The target is DNA primase from Arthrospira.

Target sequence: MKISPEFAARLARLKSQEKIRVLVFLQVPPSNHQRSPRLSPEQRKAEMVATQKAAESSLNQIKPILSQYNGKLLAPSPSLLGTIPVEITVAGVYVLSQSNAVKSIIEDQDIN

Starting nanobody, numbered sequentially along the chain: EVQLVESGGGLVQAGGSLRLSCVASGINYNLLVMAWYRQPPGNERDWVATIFDSSTYYADSVKGRFTVSRDNAKNTLYLQMNSLEPEDTATYYCWDKVTDIWGQGTLVTVSS

A model of the two together, with the target as the first chain:
Amino acid sequence: MKISPEFAARLARLKSQEKIRVLVFLQVPPSNHQRSPRLSPEQRKAEMVATQKAAESSLNQIKPILSQYNGKLLAPSPSLLGTIPVEITVAGVYVLSQSNAVKSIIEDQDIN
Amino acid sequence: EVQLVESGGGLVQAGGSLRLSCVASGINYNLLVMAWYRQPPGNERDWVATIFDSSTYYADSVKGRFTVSRDNAKNTLYLQMNSLEPEDTATYYCWDKVTDIWGQGTLVTVSS
Repeated sequence: MKISPEFAARLARLKSQEKIRVLVFLQVPPSNHQRSPRLSPEQRKAEMVATQKAAESSLNQIKPILSQYNGKLLAPSPSLLGTIPVEITVAGVYVLSQSNAVKSIIEDQDIN
Repeated sequence: EVQLVESGGGLVQAGGSLRLSCVASGINYNLLVMAWYRQPPGNERDWVATIFDSSTYYADSVKGRFTVSRDNAKNTLYLQMNSLEPEDTATYYCWDKVTDIWGQGTLVTVSS
């Protein structure tokens, strides 16, 4: 499940048009390389660039969902960890959770 | 377009049980998250229960007495209501939280 049980319980009580801030973890391919200090600085940079490129591709795949559900990007591009903060309707969160471009979704702000 | 039709409402004595049905019809397969709401006479609609995937969520006032379930083969949402109280008297609506489509409602009256 791409949404934690606690976040899902909160969403269940909200109306579909309410806006909520979330952090979307975009799908990116896992690295082929072993995690090793033997990677050169150039190889590490190449891996980070490839990860960021893959995250940009996944972001482009969810943009129609953002447009349809009044979604707004809260950052200009994905982080190096493949995350993007978004403000979107509750209905949009559920639809994002079904996208193959999305790994997981967490609430961006503490409810309490 | 999805149409939602509730049925199973009626008059029941306090302590009794009733099972509501909500049949989804039309051209759709996006019954991702469904909910039951109720509107007591002269009041606003109140959230009762939500089903998302296989997870269920309940308002505190119905927890332990009501059970929401779904039969995807029949495109039907159910609400099993046990230990009914006069305060449960309301028009019950099913709701598709993604499309924001409501059923027409079915009246439940609980007599003392």

Nothing here rests on measurement; every structure and every effect on binding is a computed prediction.

The first round changes CDR3 of the binder. Once T99R is introduced, the nanobody is predicted to bind more tightly. Neither the threonine nor the longer, positively charged arginine keeps a steady contact with the target, so the contacts do not explain the gain. T99R enters the working design.

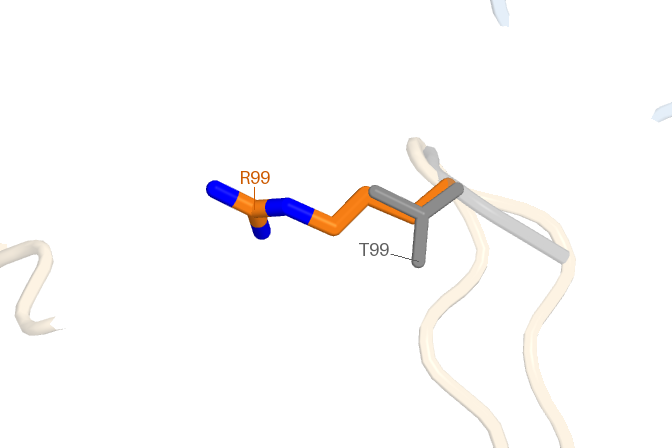
T99R, with no target residue near enough to draw; close-ups show the old side chain in gray, the new in orange and target residues in blue. These views use one predicted model apiece and draw its polar contacts as dashes; the text goes by what most predictions agree on, which may be fewer bonds.

In round 2, the predicted effect of K97I in CDR3 is strongly detrimental. The lysine hydrogen-bonds to the backbone of target L11, A12 and L14, where a helix gives way to a loop. Helix ends of this kind expose carbonyl oxygens, which probably suit its charged amino group. The isoleucine side chain cannot donate hydrogen bonds, and the variant has no reliable modelled placement. K97 stays.

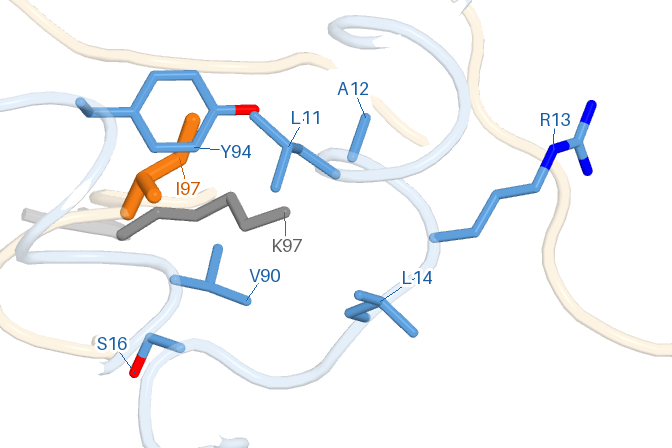
K97I beside target L11, A12, L14 and Y94.

For the L31V variant of round 3, the modelled interface binds about as well as before. This substitution shortens a hydrophobic CDR1 side chain that makes no lasting target contact in either form. Binder K97 gains packing against target Y94, without evident benefit, and L31 is kept.

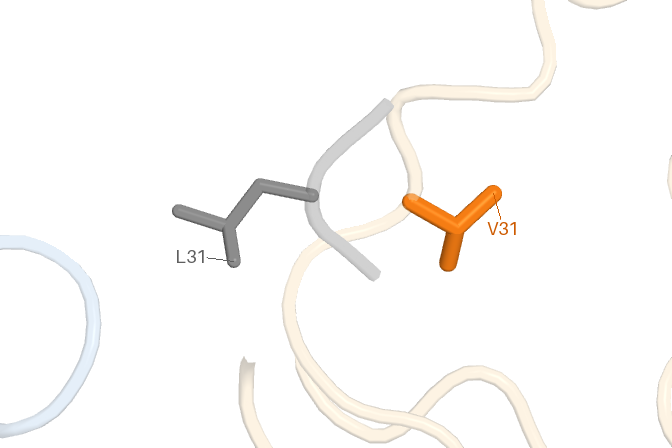
L31V, with the old binder laid onto the new pose and no target residue near enough to draw.

Scoring N30D in round 4 suggests essentially unchanged binding. An amide in CDR1 becomes a negatively charged carboxylate of similar size, but neither engages the target, which may be why the charge matters little. The working design retains N30.

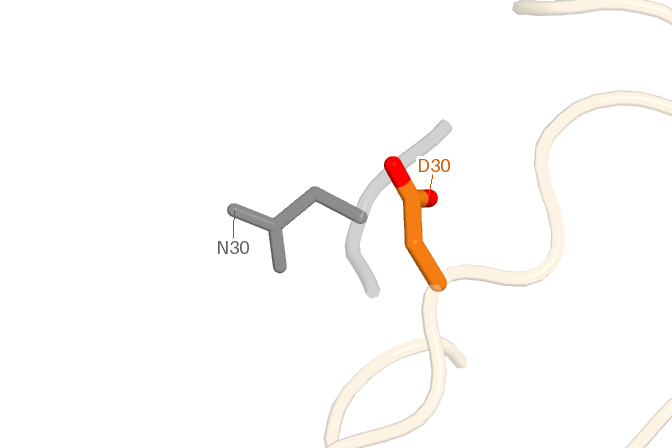
N30D, with the old binder overlaid on the new pose and no target residue within drawing range.

After V33Y and W95H together in round 5, the predicted affinity is about the same. In CDR1, V33 rests against target Y94; the larger tyrosine preserves that contact and also reaches target Q98, with both packing and a hydrogen bond. In CDR3, W95 lies against target K15 and S16, whereas the smaller histidine only grazes S16. Elsewhere, binder F52 gains contact with target A8, and binder K97 gains packing with target Y94 and a backbone hydrogen bond to target S16. Gains and losses may offset each other, but the two substitutions cannot be judged separately. Neither is carried forward.

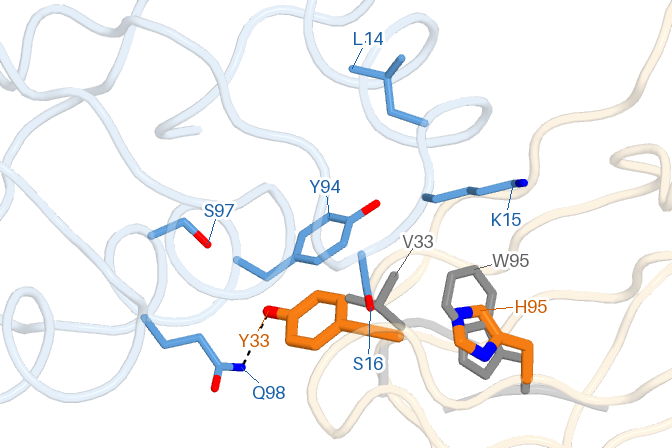
V33Y and W95H with target K15, S16, Y94 and Q98.

Once K97W is introduced in round 6, the nanobody becomes a much weaker binder in the prediction. No dependable bound arrangement emerges. Tryptophan has a ring NH, but its bulky, uncharged side chain seems a poor replacement for the lysine's bonds to the backbone of target L11, A12 and L14. The lysine remains.

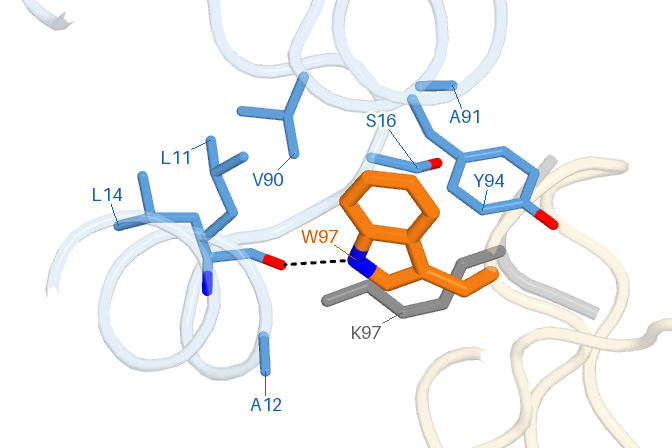
K97W near target L11, A12, L14 and Y94.

The computed effect of K97Y, in round 7, is also severely detrimental, and the binding geometry is again uncertain. Tyrosine offers a hydroxyl, so merely having a hydrogen-bond donor appears insufficient. The target backbone probably favors the charge, slenderness and flexibility of lysine, which the working design keeps.

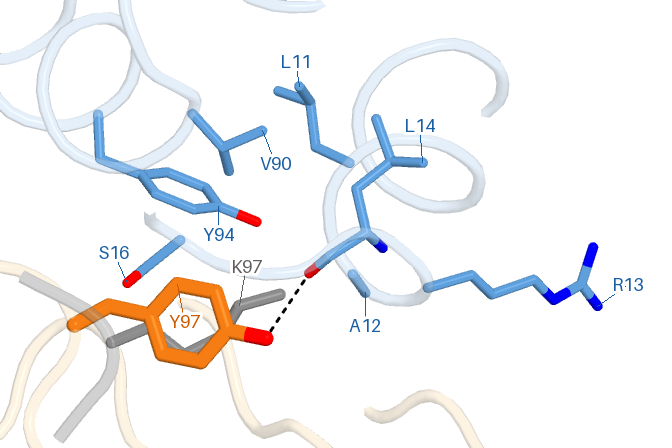
K97Y near target L11, A12, R13 and L14.

For the V33T variant of round 8, the interface is predicted to bind worse. Threonine has nearly the shape of valine but exchanges a methyl group for a hydroxyl, which may be less suited to lying against the ring of target Y94. That reading is tentative, because the variant cannot be placed on the target with confidence. V33 is retained.

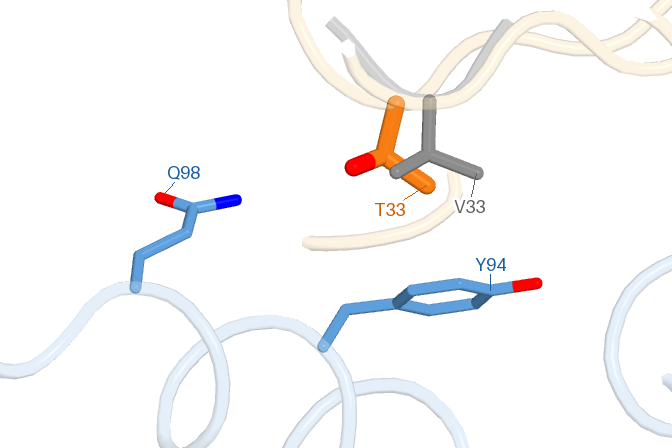
V33T with target Y94 and Q98.

Scoring T50R in round 9 suggests far poorer binding. The small CDR2 threonine sits against target A12 and hydrogen-bonds to its backbone. Arginine is plausibly too large for so close an approach, although there is no trustworthy model of the variant complex to confirm it. The substitution is dropped.

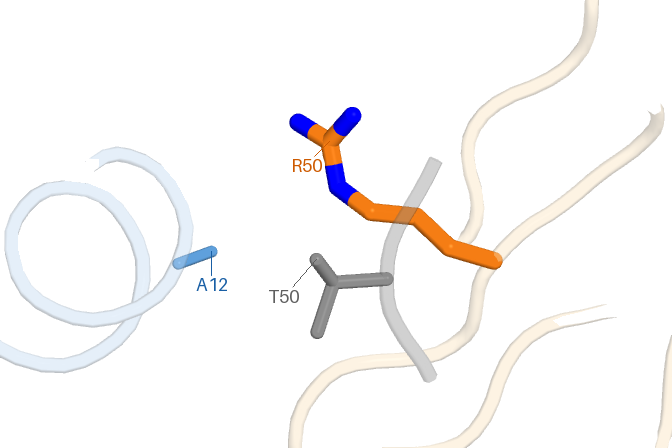
T50R beside target A12.

After D53E in round 10, the predicted affinity is higher. The CDR2 aspartate has no stable partner on the target, while glutamate hydrogen-bonds to target Q98. The charge is unchanged, so the reach of an extra methylene group is the likely advantage. Binder K97 also gains a backbone hydrogen bond to target S16, while binder D100 loses its hydrogen bond to target Q17. D53E joins T99R in the working design.

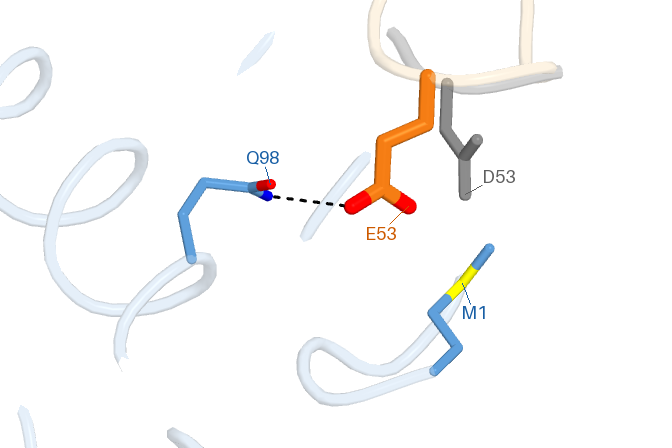
D53E with target M1 and Q98.

Once N28T is introduced in round 11, the nanobody is expected to bind neither appreciably more tightly nor more weakly. Neither polar side chain holds on to the target from this CDR1 position. The backbone hydrogen bond between binder K97 and target S16 disappears, hinting that it contributes little. N28 stays.

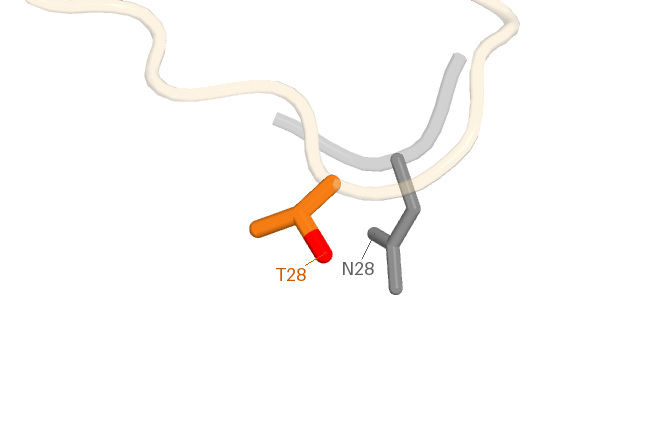
N28T, with no target residue close enough to show.

In round 12, the predicted effect of N28T combined with Y29R is roughly neutral. Exchanging an aromatic ring for a positive charge is a considerable chemical change, but both CDR1 positions lack persistent target contacts before and after. Neither substitution is adopted.

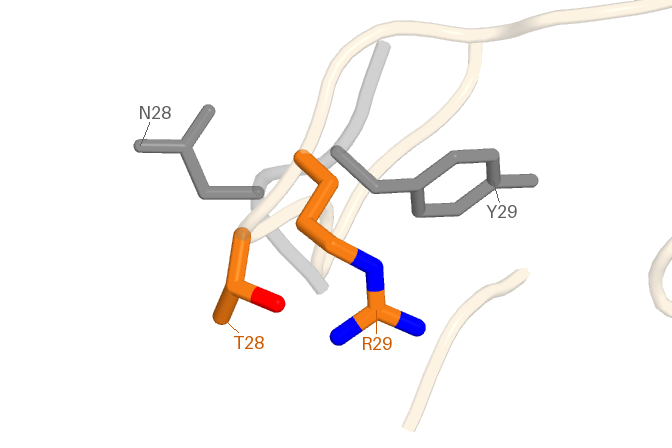
N28T and Y29R, with no target residue close enough to show.

For the Y57I variant of round 13, the modelled interface binds worse. The CDR2 tyrosine covers target A8, A9 and A12, a helical patch whose small side chains leave room for a flat ring. Branched isoleucine touches only A9 and A12. In addition, binder T50 and framework residue W47 lose their hydrogen bonds to the backbone of target A12, and W47 loses its packing there. The ring may therefore help seat its neighbors. Y57I is set aside.

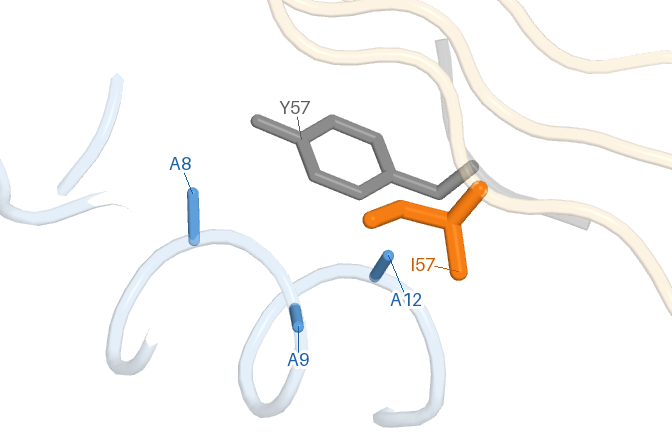
Y57I against target A8, A9 and A12.

Scoring Y57F together with W95T in round 14 suggests much better binding. Phenylalanine still covers target A8, A9 and A12, so those contacts do not need the tyrosine hydroxyl. In CDR3, threonine gives up the tryptophan's contacts with target K15 and S16. Binder D100 now hydrogen-bonds to target S16 and lies against S16 and Q17, while binder K97 loses its backbone bond to that serine. Removing the bulky tryptophan may let D100 settle against the target loop, but neither substitution is tested alone, and the credit belongs to the pair. Both enter the working design.

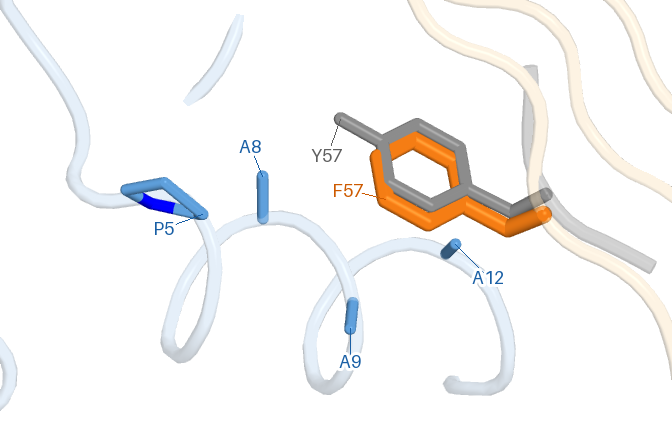
Y57F with target P5, A8, A9 and A12.

After F52L in round 15, the computed affinity is far lower. The CDR2 phenylalanine bridges target I3 and Y94, which are distant in sequence but part of one surface. Leucine keeps only the Y94 contact. Hydrophobicity alone seems inadequate without the span of the ring, and F52 is kept.

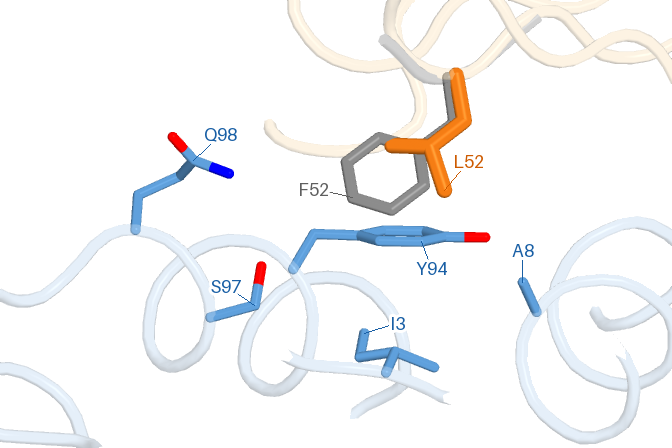
F52L with target I3, A8, Y94 and Q98.

Once K97P is introduced in round 16, the nanobody is predicted to bind much more weakly. Proline makes a backbone hydrogen bond to target S16 but cannot replace the lysine's bonds to target L11, A12 and L14. Binder T50 loses its hydrogen bond to target A12, and binder D100 loses its hold on target S16. Binder V98 gains contact with target Y94, and binder D60 forms a salt bridge with target R13, though binder K63 brings a like charge near that arginine. These new contacts apparently fail to compensate, and K97 stays.

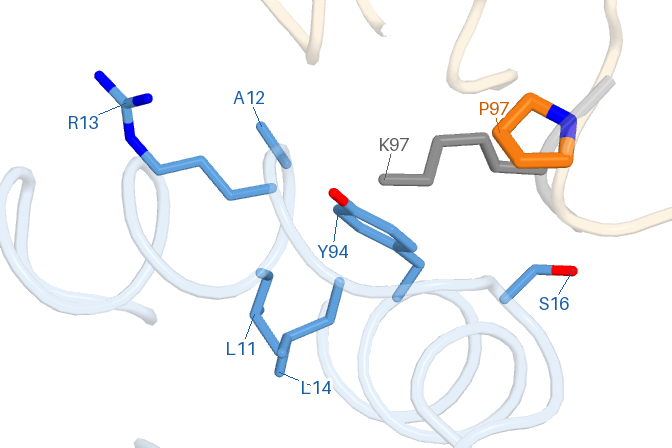
K97P near target L11, A12, L14 and S16.

In round 17, the predicted effect of T50I with F57L is detrimental. Isoleucine touches target A8 and A12 but lacks the threonine's hydrogen bond to the A12 backbone. Leucine contacts target P5 and A8, leaving A9 and A12, which the ring covered. Binder W47 loses its hydrogen bond to target A12, and binder K97 those to target L11 and A12. In exchange, binder Y37 bonds to the target A12 backbone, binder D46 forms a salt bridge with target R13, and binder V33 meets target Q98. The disturbed backbone bonding probably accounts for the loss, but neither substitution can be blamed alone. Both are discarded.

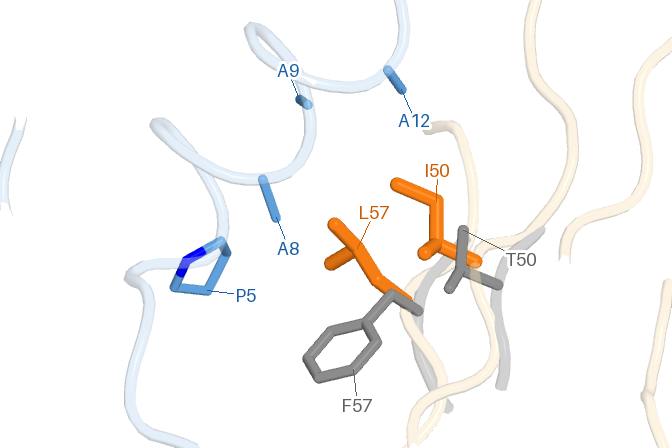
T50I and F57L with target P5, A8, A9 and A12, the old binder laid onto the new pose.

For the Y29R variant of round 18, the interface is predicted to bind much as before. As in round 12, neither tyrosine nor arginine finds a steady target partner from this CDR1 position. The working design keeps Y29.

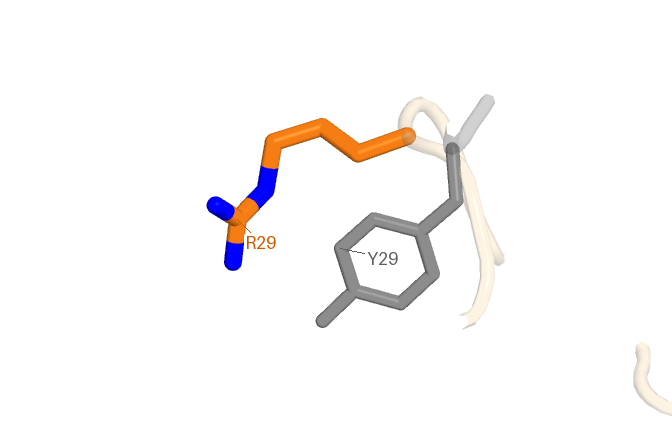
Y29R, with no target residue near enough to draw.

The best design overall carries D53E, Y57F, W95T and T99R. It is predicted to bind far better than the starting nanobody, and its interface is modelled with confidence.

Final sequence: EVQLVESGGGLVQAGGSLRLSCVASGINYNLLVMAWYRQPPGNERDWVATIFESSTFYADSVKGRFTVSRDNAKNTLYLQMNSLEPEDTATYYCTDKVRDIWGQGTLVTVSS

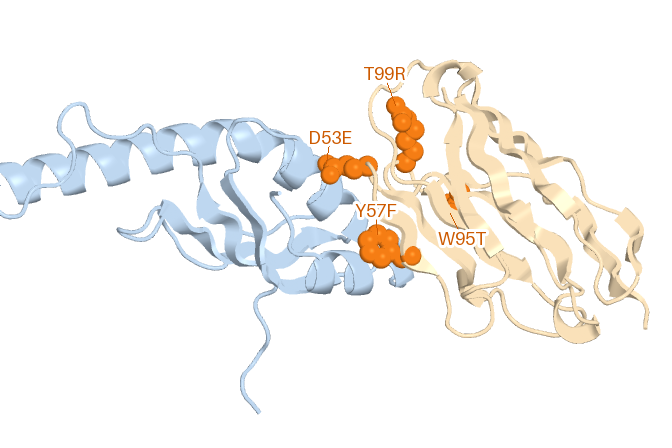
The whole final complex, with the target pale blue, the binder pale orange and side chains that differ from the start as orange spheres.

Against this target, the predictions favor a binder that hydrogen-bonds to the backbone where the helix around target A12 ends. Binder K97 addresses target L11, A12 and L14, while binder W47 and the small, polar T50 converge on A12. Hydrophobic contacts surround these bonds: an aromatic ring at binder position 57 over target A8, A9 and A12, phenylalanine at 52 across target I3 and Y94, and valine at 33 against target Y94. In the final model, binder V98 also rests on target Y69 and V95, and binder D100 engages target S16 and Q17, although these two positions, like W47, are never varied.

The predictions also favor binder T95 in combination with F57, arginine at 99 for reasons the contacts leave open, and glutamate at 53, although its bond to target Q98 is not among the final contacts. The substitutions tried at binder positions 28 to 31 make little difference. The changes they argue against are replacing K97, putting arginine at 50 or threonine at 33, and trading the ring at 52 or 57 for an aliphatic side chain.